# Nanobody mutations at the surface of a bacterial mRNA interferase

The target was a bacterial mRNA interferase.

Target sequence: MILRGEVWLADLDPHRGSDAAKQRPVVIVSNDGANAAASRLETGVVTVVPVTSNVARVLPFQVALTPPDSGLRRESKAQAEQVRSIDVGRLGSRLGRLSPTALWQVDEALRLHLAL

Starting nanobody, numbered sequentially rather than by an antibody scheme: EVQLVESGGGLVQAGGSLRLSCVASGISFGDDMMAWYRQPPGNERDWVATIYLDATIYADSVKGRFTVSRDNAKNTLYLQMNSLEPEDTATYYCWDDDYKIWGQGTLVTVSS

The two are predicted to dock like this:
């Protein structure tokens, strides 16, 4: 089961160029009805926000994530400007879950970036 | 100096198993994102599997047959390869994404 606000390891570019390390943590931001449908069919899509440990600069449409807020062991940031859909089959295993506060901040970052 | 050294490669018959090891020196793996890649003879280097913290993800071609794991106390990354096929023949490389370094590789040959 895949729930909104969970952090998963995902394959964001399964092919092109065979560069190292196209796998990244992602925050699930699609609604749980859609997540359940995609998971049941094994061919659906989920919408995700990528997470990076490069926190040198955190822009207004990005969210700094501390370990208590993300369930990750390192400081990181969610990059709402890089929101995208991926096939549910590109999800590996679950890393953690954002705190309610961190998820709300991701919601605000998405609203800011998408002008909602 | 930071180095990754793979071992455990060799010749194995189809259907067999091997376990590869990658030992780091000069660093502690800790929570680094680590991966296995492979380069078949005459081909590009392909991604095999990634481990980050307690999470793993696999290329479709190896799902269900290969398992990546690590032992931080031994500073070692593992790749357990089961049900090997001739198509798995390649030089296997360890990658540390945090340090952006490759190991030197270990050759796996799967004969039919």

All structures and outcomes here were predicted by a model, and none was tested experimentally.

## CDR2 and the contacts around target Gln23

The first candidate carried T50Q/Y52F/L53Q, all in CDR2. Binder Thr50 had hydrogen-bonded to target Gln23, Tyr52 had packed against target Leu9, Pro25 and Leu95, and Leu53 against target Leu72, Arg73 and Leu95. The predicted binding outlook was negative. The pose shifted: both glutamines found backbone hydrogen bonds, but Phe52 lost Leu9, Gln53 lost Leu95, and binder Trp47 lost its bond to Gln23. The new bonds apparently did not repay these losses.

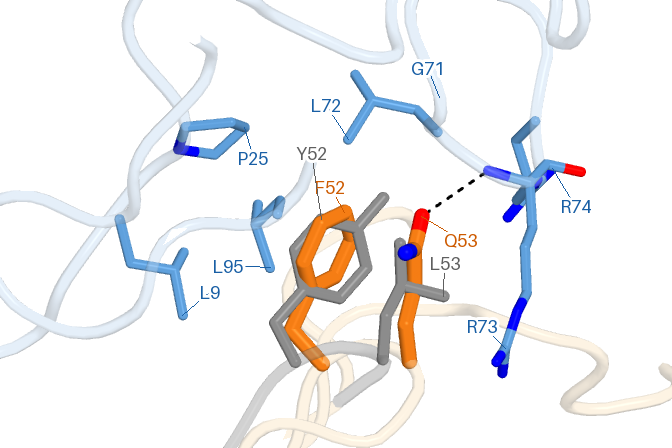
Y52F/L53Q near target Leu9, Pro25, Arg73 and Leu95, with old side chains gray, new ones orange and target residues blue. Each close-up shows one of several predicted models, with close polar atoms joined by dashes; the text counts only contacts that most of the models share.

T50W changed only the threonine that packed against and bonded to target Gln23. It was predicted to impair binding severely, leaving the starting design as the incumbent. No reliable pose emerged, perhaps because an indole could not fit where the small threonine had sat.

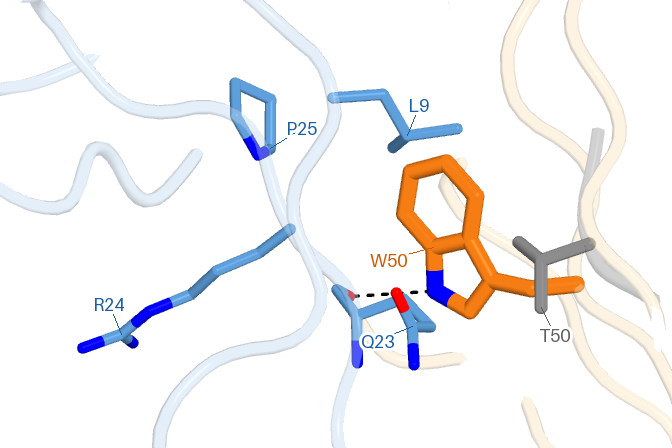
T50W beside target Leu9, Gln23, Arg24 and Pro25.

M33V shortened a CDR1 residue that also rested on target Gln23. Carrying it, the binder was expected to attach far less firmly. The model could not place this candidate with confidence. Valine may have been too short to fill the space methionine left.

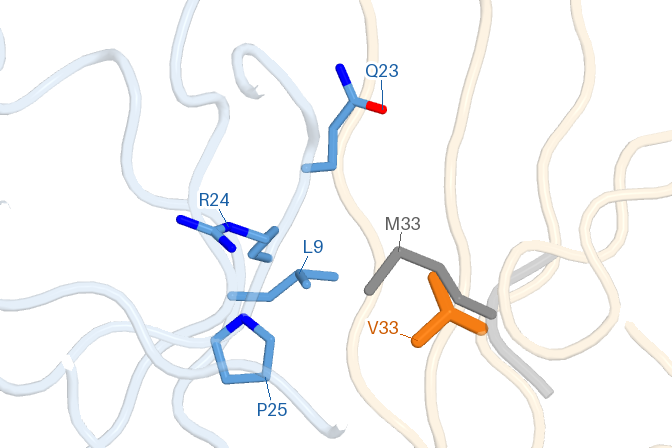
M33V beside target Leu9, Gln23, Arg24 and Pro25.

D32T/I57S paired a CDR1 aspartate that grazed target Arg74 with a CDR2 isoleucine lying across target Leu9, Ala10, Asp11, Gln23 and Gly92. Computed against the incumbent, the outcome was strongly negative, with no dependable pose. Losing the isoleucine's broad nonpolar surface was a plausible cause, although neither mutation was tried alone.

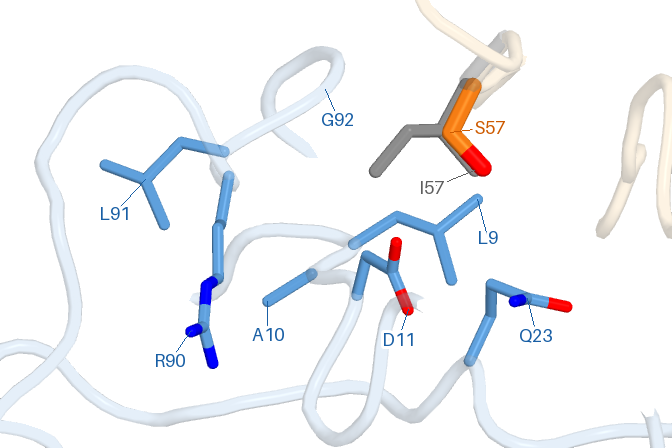
I57S laid onto the earlier design's pose, near target Leu9, Asp11, Gln23 and Gly92.

Y52H exchanged the binder ring that covered target Leu9, Pro25 and Leu95. The predicted verdict was greatly reduced binding. His52 kept only Leu95, and the salt bridge from binder Asp54 to target Arg73 disappeared. The polar imidazole was probably a poor partner for this hydrophobic patch.

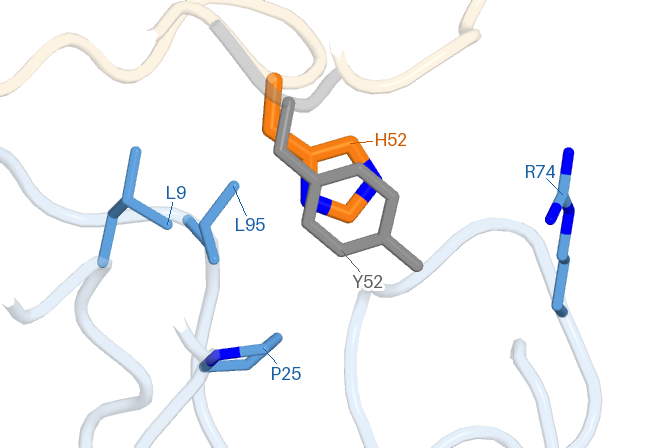
Y52H near target Leu9, Pro25 and Leu95.

## CDR1 and the target's arginine loop

D32S/L53F/I57L altered the binder aspartate bordering target Arg74, the leucine against target Leu72, Arg73 and Leu95, and the isoleucine over target Leu9 and Gln23. The computed outlook was neutral, and the incumbent stayed. Phe53 traded Leu72 for Arg74, and Leu57 kept the old contacts except Gly92. Binder Asp31 lost its salt bridge and Thr50 its hydrogen bond, but conserved hydrophobic packing may have compensated.

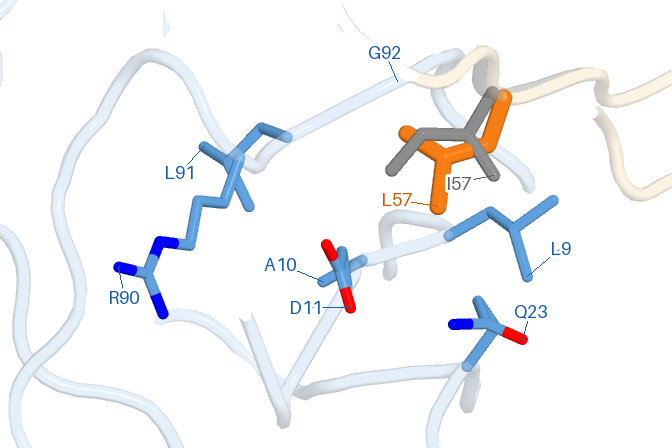
I57L near target Leu9, Ala10, Asp11 and Gln23.

M33W/D98E enlarged the methionine on target Gln23 and lengthened a CDR3 aspartate paired with target Arg74. The combination was predicted to impair binding. Glu98 kept the salt bridge, and Trp33 spread across target Leu9, Gln23, Arg24 and Pro25. However, binder Thr50 and Tyr52 lost packing, and Tyr37 lost a hydrogen bond to the backbone of target Ala21. The tryptophan may have made its contacts by crowding its neighbours.

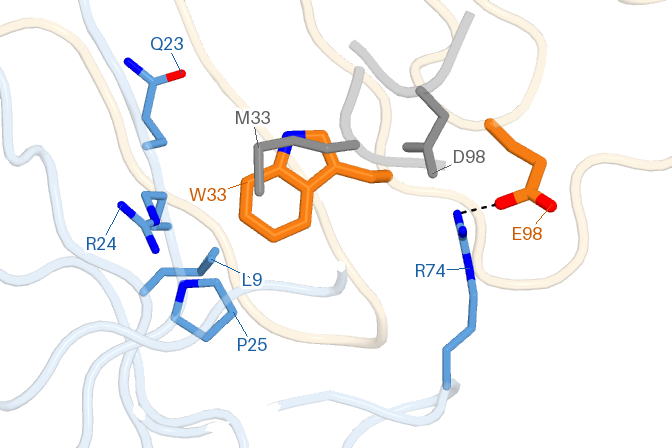
M33W/D98E near target Gln23, Arg24, Pro25 and Arg74.

D31E/T50V changed CDR1's salt bridge partner for target Arg73 and the threonine bonded to target Gln23. With both mutations, the binder was expected to attach less firmly. The new residues still packed against those partners, but neither polar bond survived, nor did those from binder Trp47 and Asp54. Valine has threonine's shape without its hydroxyl, and glutamate has aspartate's charge at a different reach; either difference could have mattered.

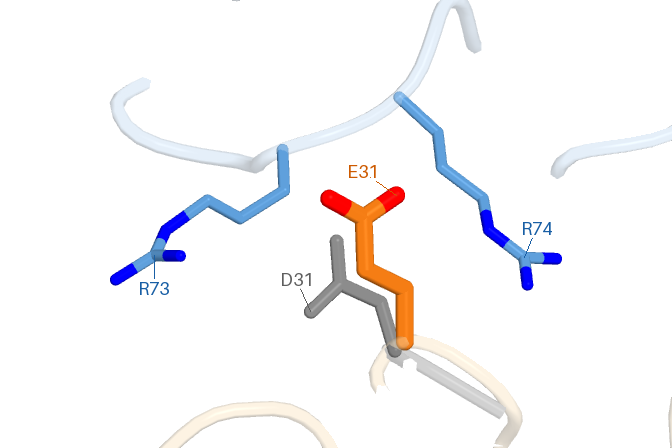
D31E beside target Arg73 and Arg74.

D32R reversed the charge of the CDR1 residue that only brushed target Arg74. Relative to the incumbent, the computed outcome was negative. Arg32 found no stable contact, while the bonds from binder Tyr37 to Ala21 and Asp54 to Arg73 were lost. Positive charge was probably unwelcome beside the target's arginines, even at the interface's edge.

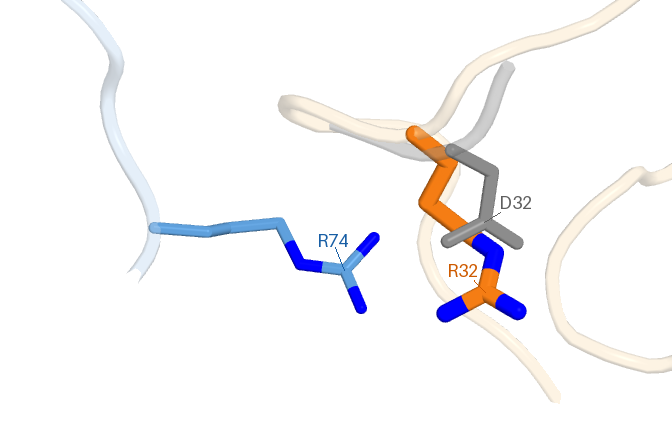
D32R beside target Arg74.

## The strand surface at target Leu9 and Leu95

Y52L/L53M replaced the binder tyrosine on target Leu9, Pro25 and Leu95 and the leucine on target Leu72, Arg73 and Leu95. The predicted verdict was improved binding, and this candidate became the incumbent. Leu52 held Pro25 and Leu95, Met53 kept its predecessor's partners, and binder Asp54 lost its salt bridge. Flexible aliphatic side chains may have fitted more comfortably, but the contacts did not explain the gain.

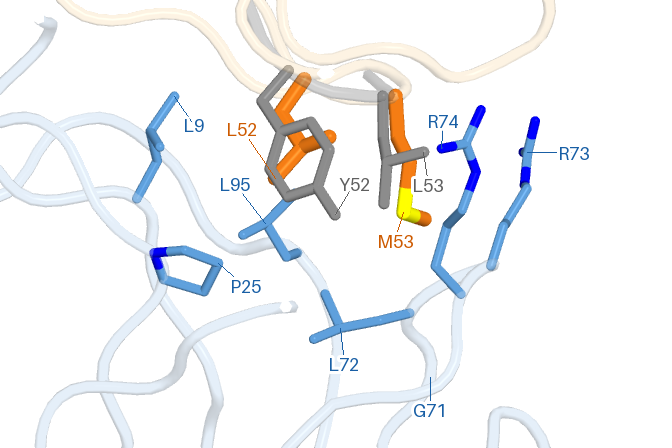
Y52L/L53M near target Pro25, Leu72, Arg73 and Leu95.

L52Y/Y99N restored tyrosine in place of the leucine on target Pro25 and Leu95, and changed a CDR3 residue with no steady contact. The predicted outlook was neutral, so neither mutation was kept. Tyr52 reached target Leu9 again, while Asn99 remained unengaged. Leucine and tyrosine seemed similarly acceptable, hinting that Met53 had contributed to the preceding gain, though Y99N prevented a clean comparison.

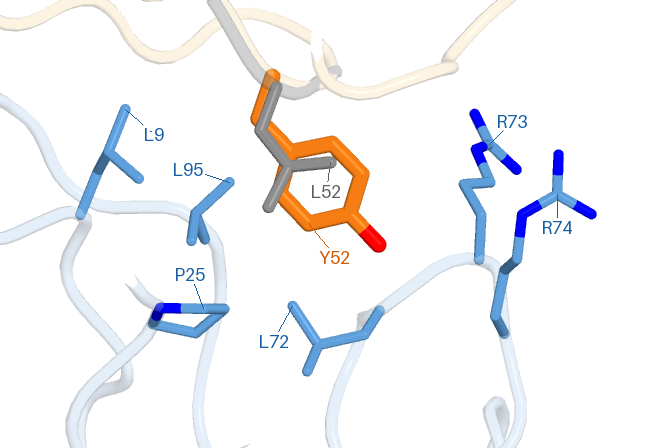
L52Y near target Leu9, Pro25 and Leu95.

T50L/A55T/D98G altered the binder's hydrogen bond to target Gln23, a CDR2 alanine nestled against target Leu9, Ser93 and Leu95, and the CDR3 salt bridge to target Arg74. The model predicted severely impaired binding and offered no trustworthy pose. Removing polar partners and enlarging a closely packed residue could each have contributed.

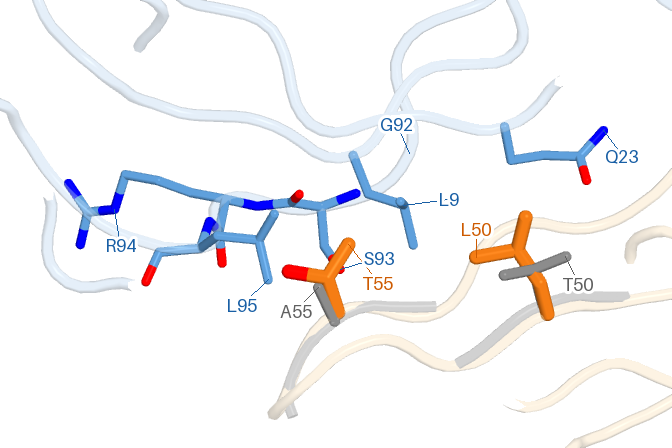
A55T/T50L laid onto the earlier design's pose, near target Leu9, Gln23, Ser93 and Leu95.

D31W/I57D/W95Y changed the aspartate paired with target Arg73, the isoleucine over target Leu9 and Asp11, and a CDR3 tryptophan that just reached target Ala21. This binder was expected to attach far less firmly. Its placement was uncertain. Asp57 would have put negative charge near Asp11, and Trp31 could not form a salt bridge, but the effects were inseparable.

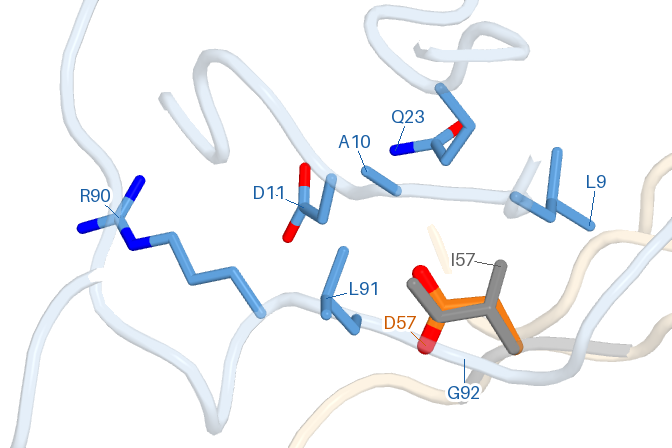
I57D laid onto the earlier design's pose, near target Leu9, Asp11 and Gln23.

D31N/D54Y replaced CDR1's partner for target Arg73 and a CDR2 aspartate that now only skimmed target Ser93. Computed against the incumbent, the result was strongly negative, without a credible pose. Both mutations removed acidic groups near Arg73, suggesting that local charge mattered, although tyrosine's bulk was another possible cause.

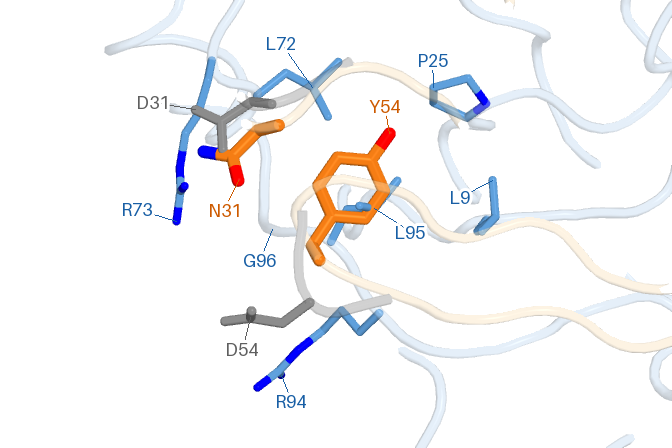
D54Y/D31N laid onto the earlier design's pose, near target Leu72, Arg73 and Leu95.

A55H changed only the binder alanine against target Leu9, Ser93 and Leu95. The predicted verdict was greatly reduced binding. No convincing complex formed in the model. A ring probably needed more room than this site offered, and might have disturbed the neighbouring backbone bond between binder Thr56 and Ser93.

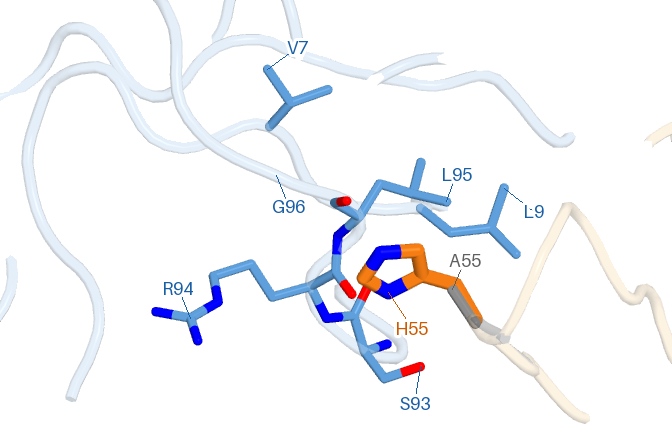
A55H laid onto the earlier design's pose, near target Leu9, Ser93 and Leu95.

## CDR2 from target Arg73 to Gly92

M53E introduced an acid where the binder's methionine packed against target Leu72, Arg73 and Leu95. The computed outlook was positive, and the candidate became the incumbent. Glu53 preserved that packing while adding a salt bridge to Arg73 and a hydrogen bond to its backbone; binder Asp54 also regained its bridge. Glutamate probably suited the site because its methylene groups could pack while its carboxylate met the arginine. Glutamine, in the first candidate, had lacked that charge.

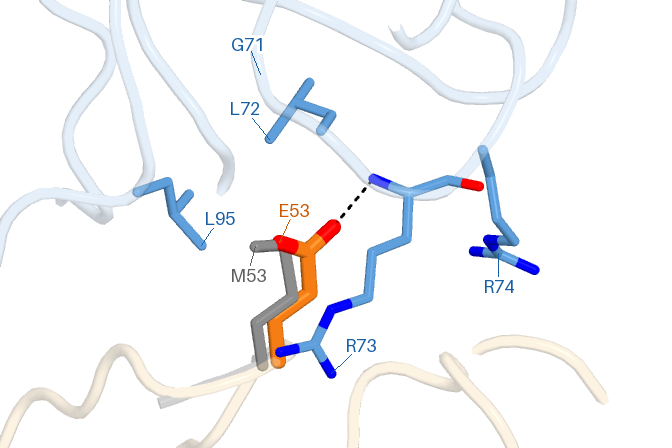
M53E near target Leu72, Arg73 and Leu95.

L52V/D54A/I57M changed the leucine now touching target Leu9, Pro25 and Leu95, the aspartate paired with target Arg73, and the isoleucine spanning target Leu9, Ala10, Asp11, Gln23 and Gly92. It was predicted to impair binding severely. Val52 lost Pro25, Ala54 made no lasting contact, and Met57 lost Gln23 and Gly92. Binder Thr56 also lost its backbone-to-backbone bond with target Ser93, suggesting that CDR2 had loosened along its length.

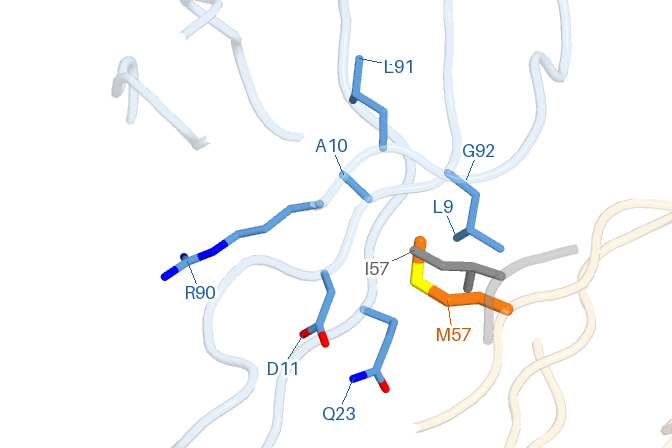
I57M near target Leu9, Asp11, Gln23 and Gly92.

I57V trimmed that same binder isoleucine by one carbon. The binder was expected to attach about as firmly as before, and the incumbent stayed. Val57 released target Ala10 and Asp11 but held Leu9, Gln23 and Gly92, while framework Asp46 gained a salt bridge to target Arg16. The smaller branched side chain apparently supplied enough packing.

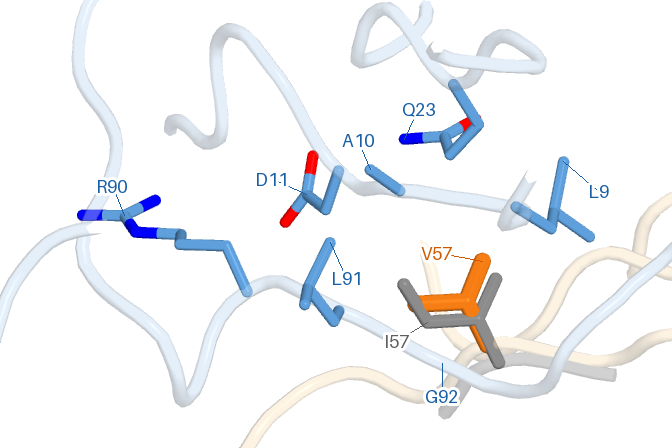
I57V near target Leu9, Gln23 and Gly92.

M33I/I57V/Y99H combined that trimming with mutations of the methionine on target Gln23 and the unengaged CDR3 tyrosine. Against the incumbent, the computed outcome was positive, and all three were kept. Ile33 lightly touched target Gln23, Arg24, Pro25 and Arg74, Val57 packed as it had alone, and His99 made no steady contact. Framework Tyr37 and Lys63 gained hydrogen bonds to the backbones of target Ala21 and Gly89, respectively. Since I57V alone had been neutral, the gain probably involved another mutation or the combination.

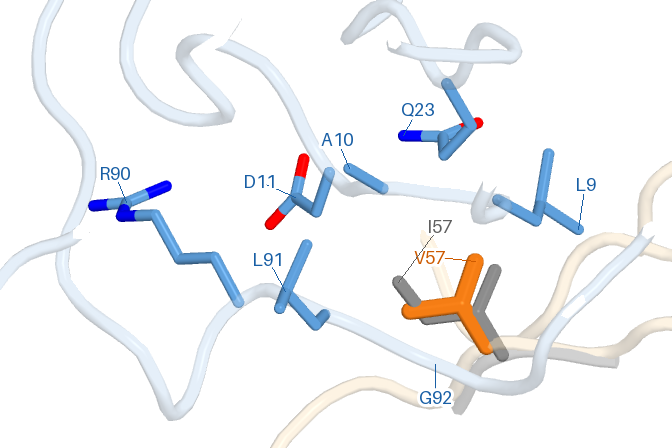
I57V, one of this candidate's mutations, near target Leu9, Gln23 and Gly92.

## The assembled interface

The best design overall carried M33I/Y52L/L53E/I57V/Y99H. It was predicted to bind far better than the starting nanobody, and its interface was modelled with confidence.

Final sequence: EVQLVESGGGLVQAGGSLRLSCVASGISFGDDIMAWYRQPPGNERDWVATILEDATVYADSVKGRFTVSRDNAKNTLYLQMNSLEPEDTATYYCWDDDHKIWGQGTLVTVSS

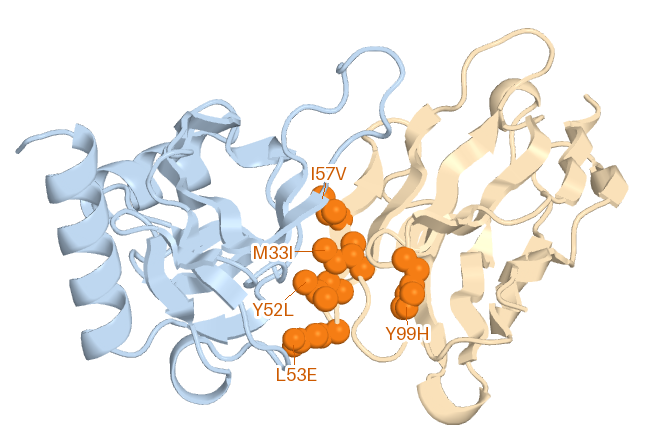
The whole final complex, with the target pale blue, the binder pale orange and side chains that differ from the start as orange spheres.

The predictions favored a closely fitted CDR2 over the target's Leu9, Pro25 and Leu95. Binder position 52 accepted leucine or tyrosine, position 55 favored alanine, and position 57 accepted valine or isoleucine, with leucine tolerated in combination. The backbone of binder Thr56 paired with target Ser93. Around target Gln23, the favored arrangement was binder Thr50 and framework Trp47 supplying hydrogen bonds, with methionine or isoleucine at position 33. Framework Tyr37 held target Ala20 and Ala21.

The target's arginines favored acidic partners. In the final model, binder Asp31, Glu53 and Asp54 paired with Arg73, Asp32 and Asp98 with Arg74, and Asp97 with Arg24. Glutamate at position 53 was the only mutation predicted to improve binding on its own.

The clearest things to avoid were tryptophan at binder position 50, histidine at 52 or 55, valine at 33 and arginine at 32. Candidates with small polar residues at 57, or without the acid at 54, also fared badly, though always alongside other mutations. Overall, the predictions favored snug nonpolar side chains on the target's strands, preserved hydrogen bonds to Gln23, and negative charge facing its arginine loop.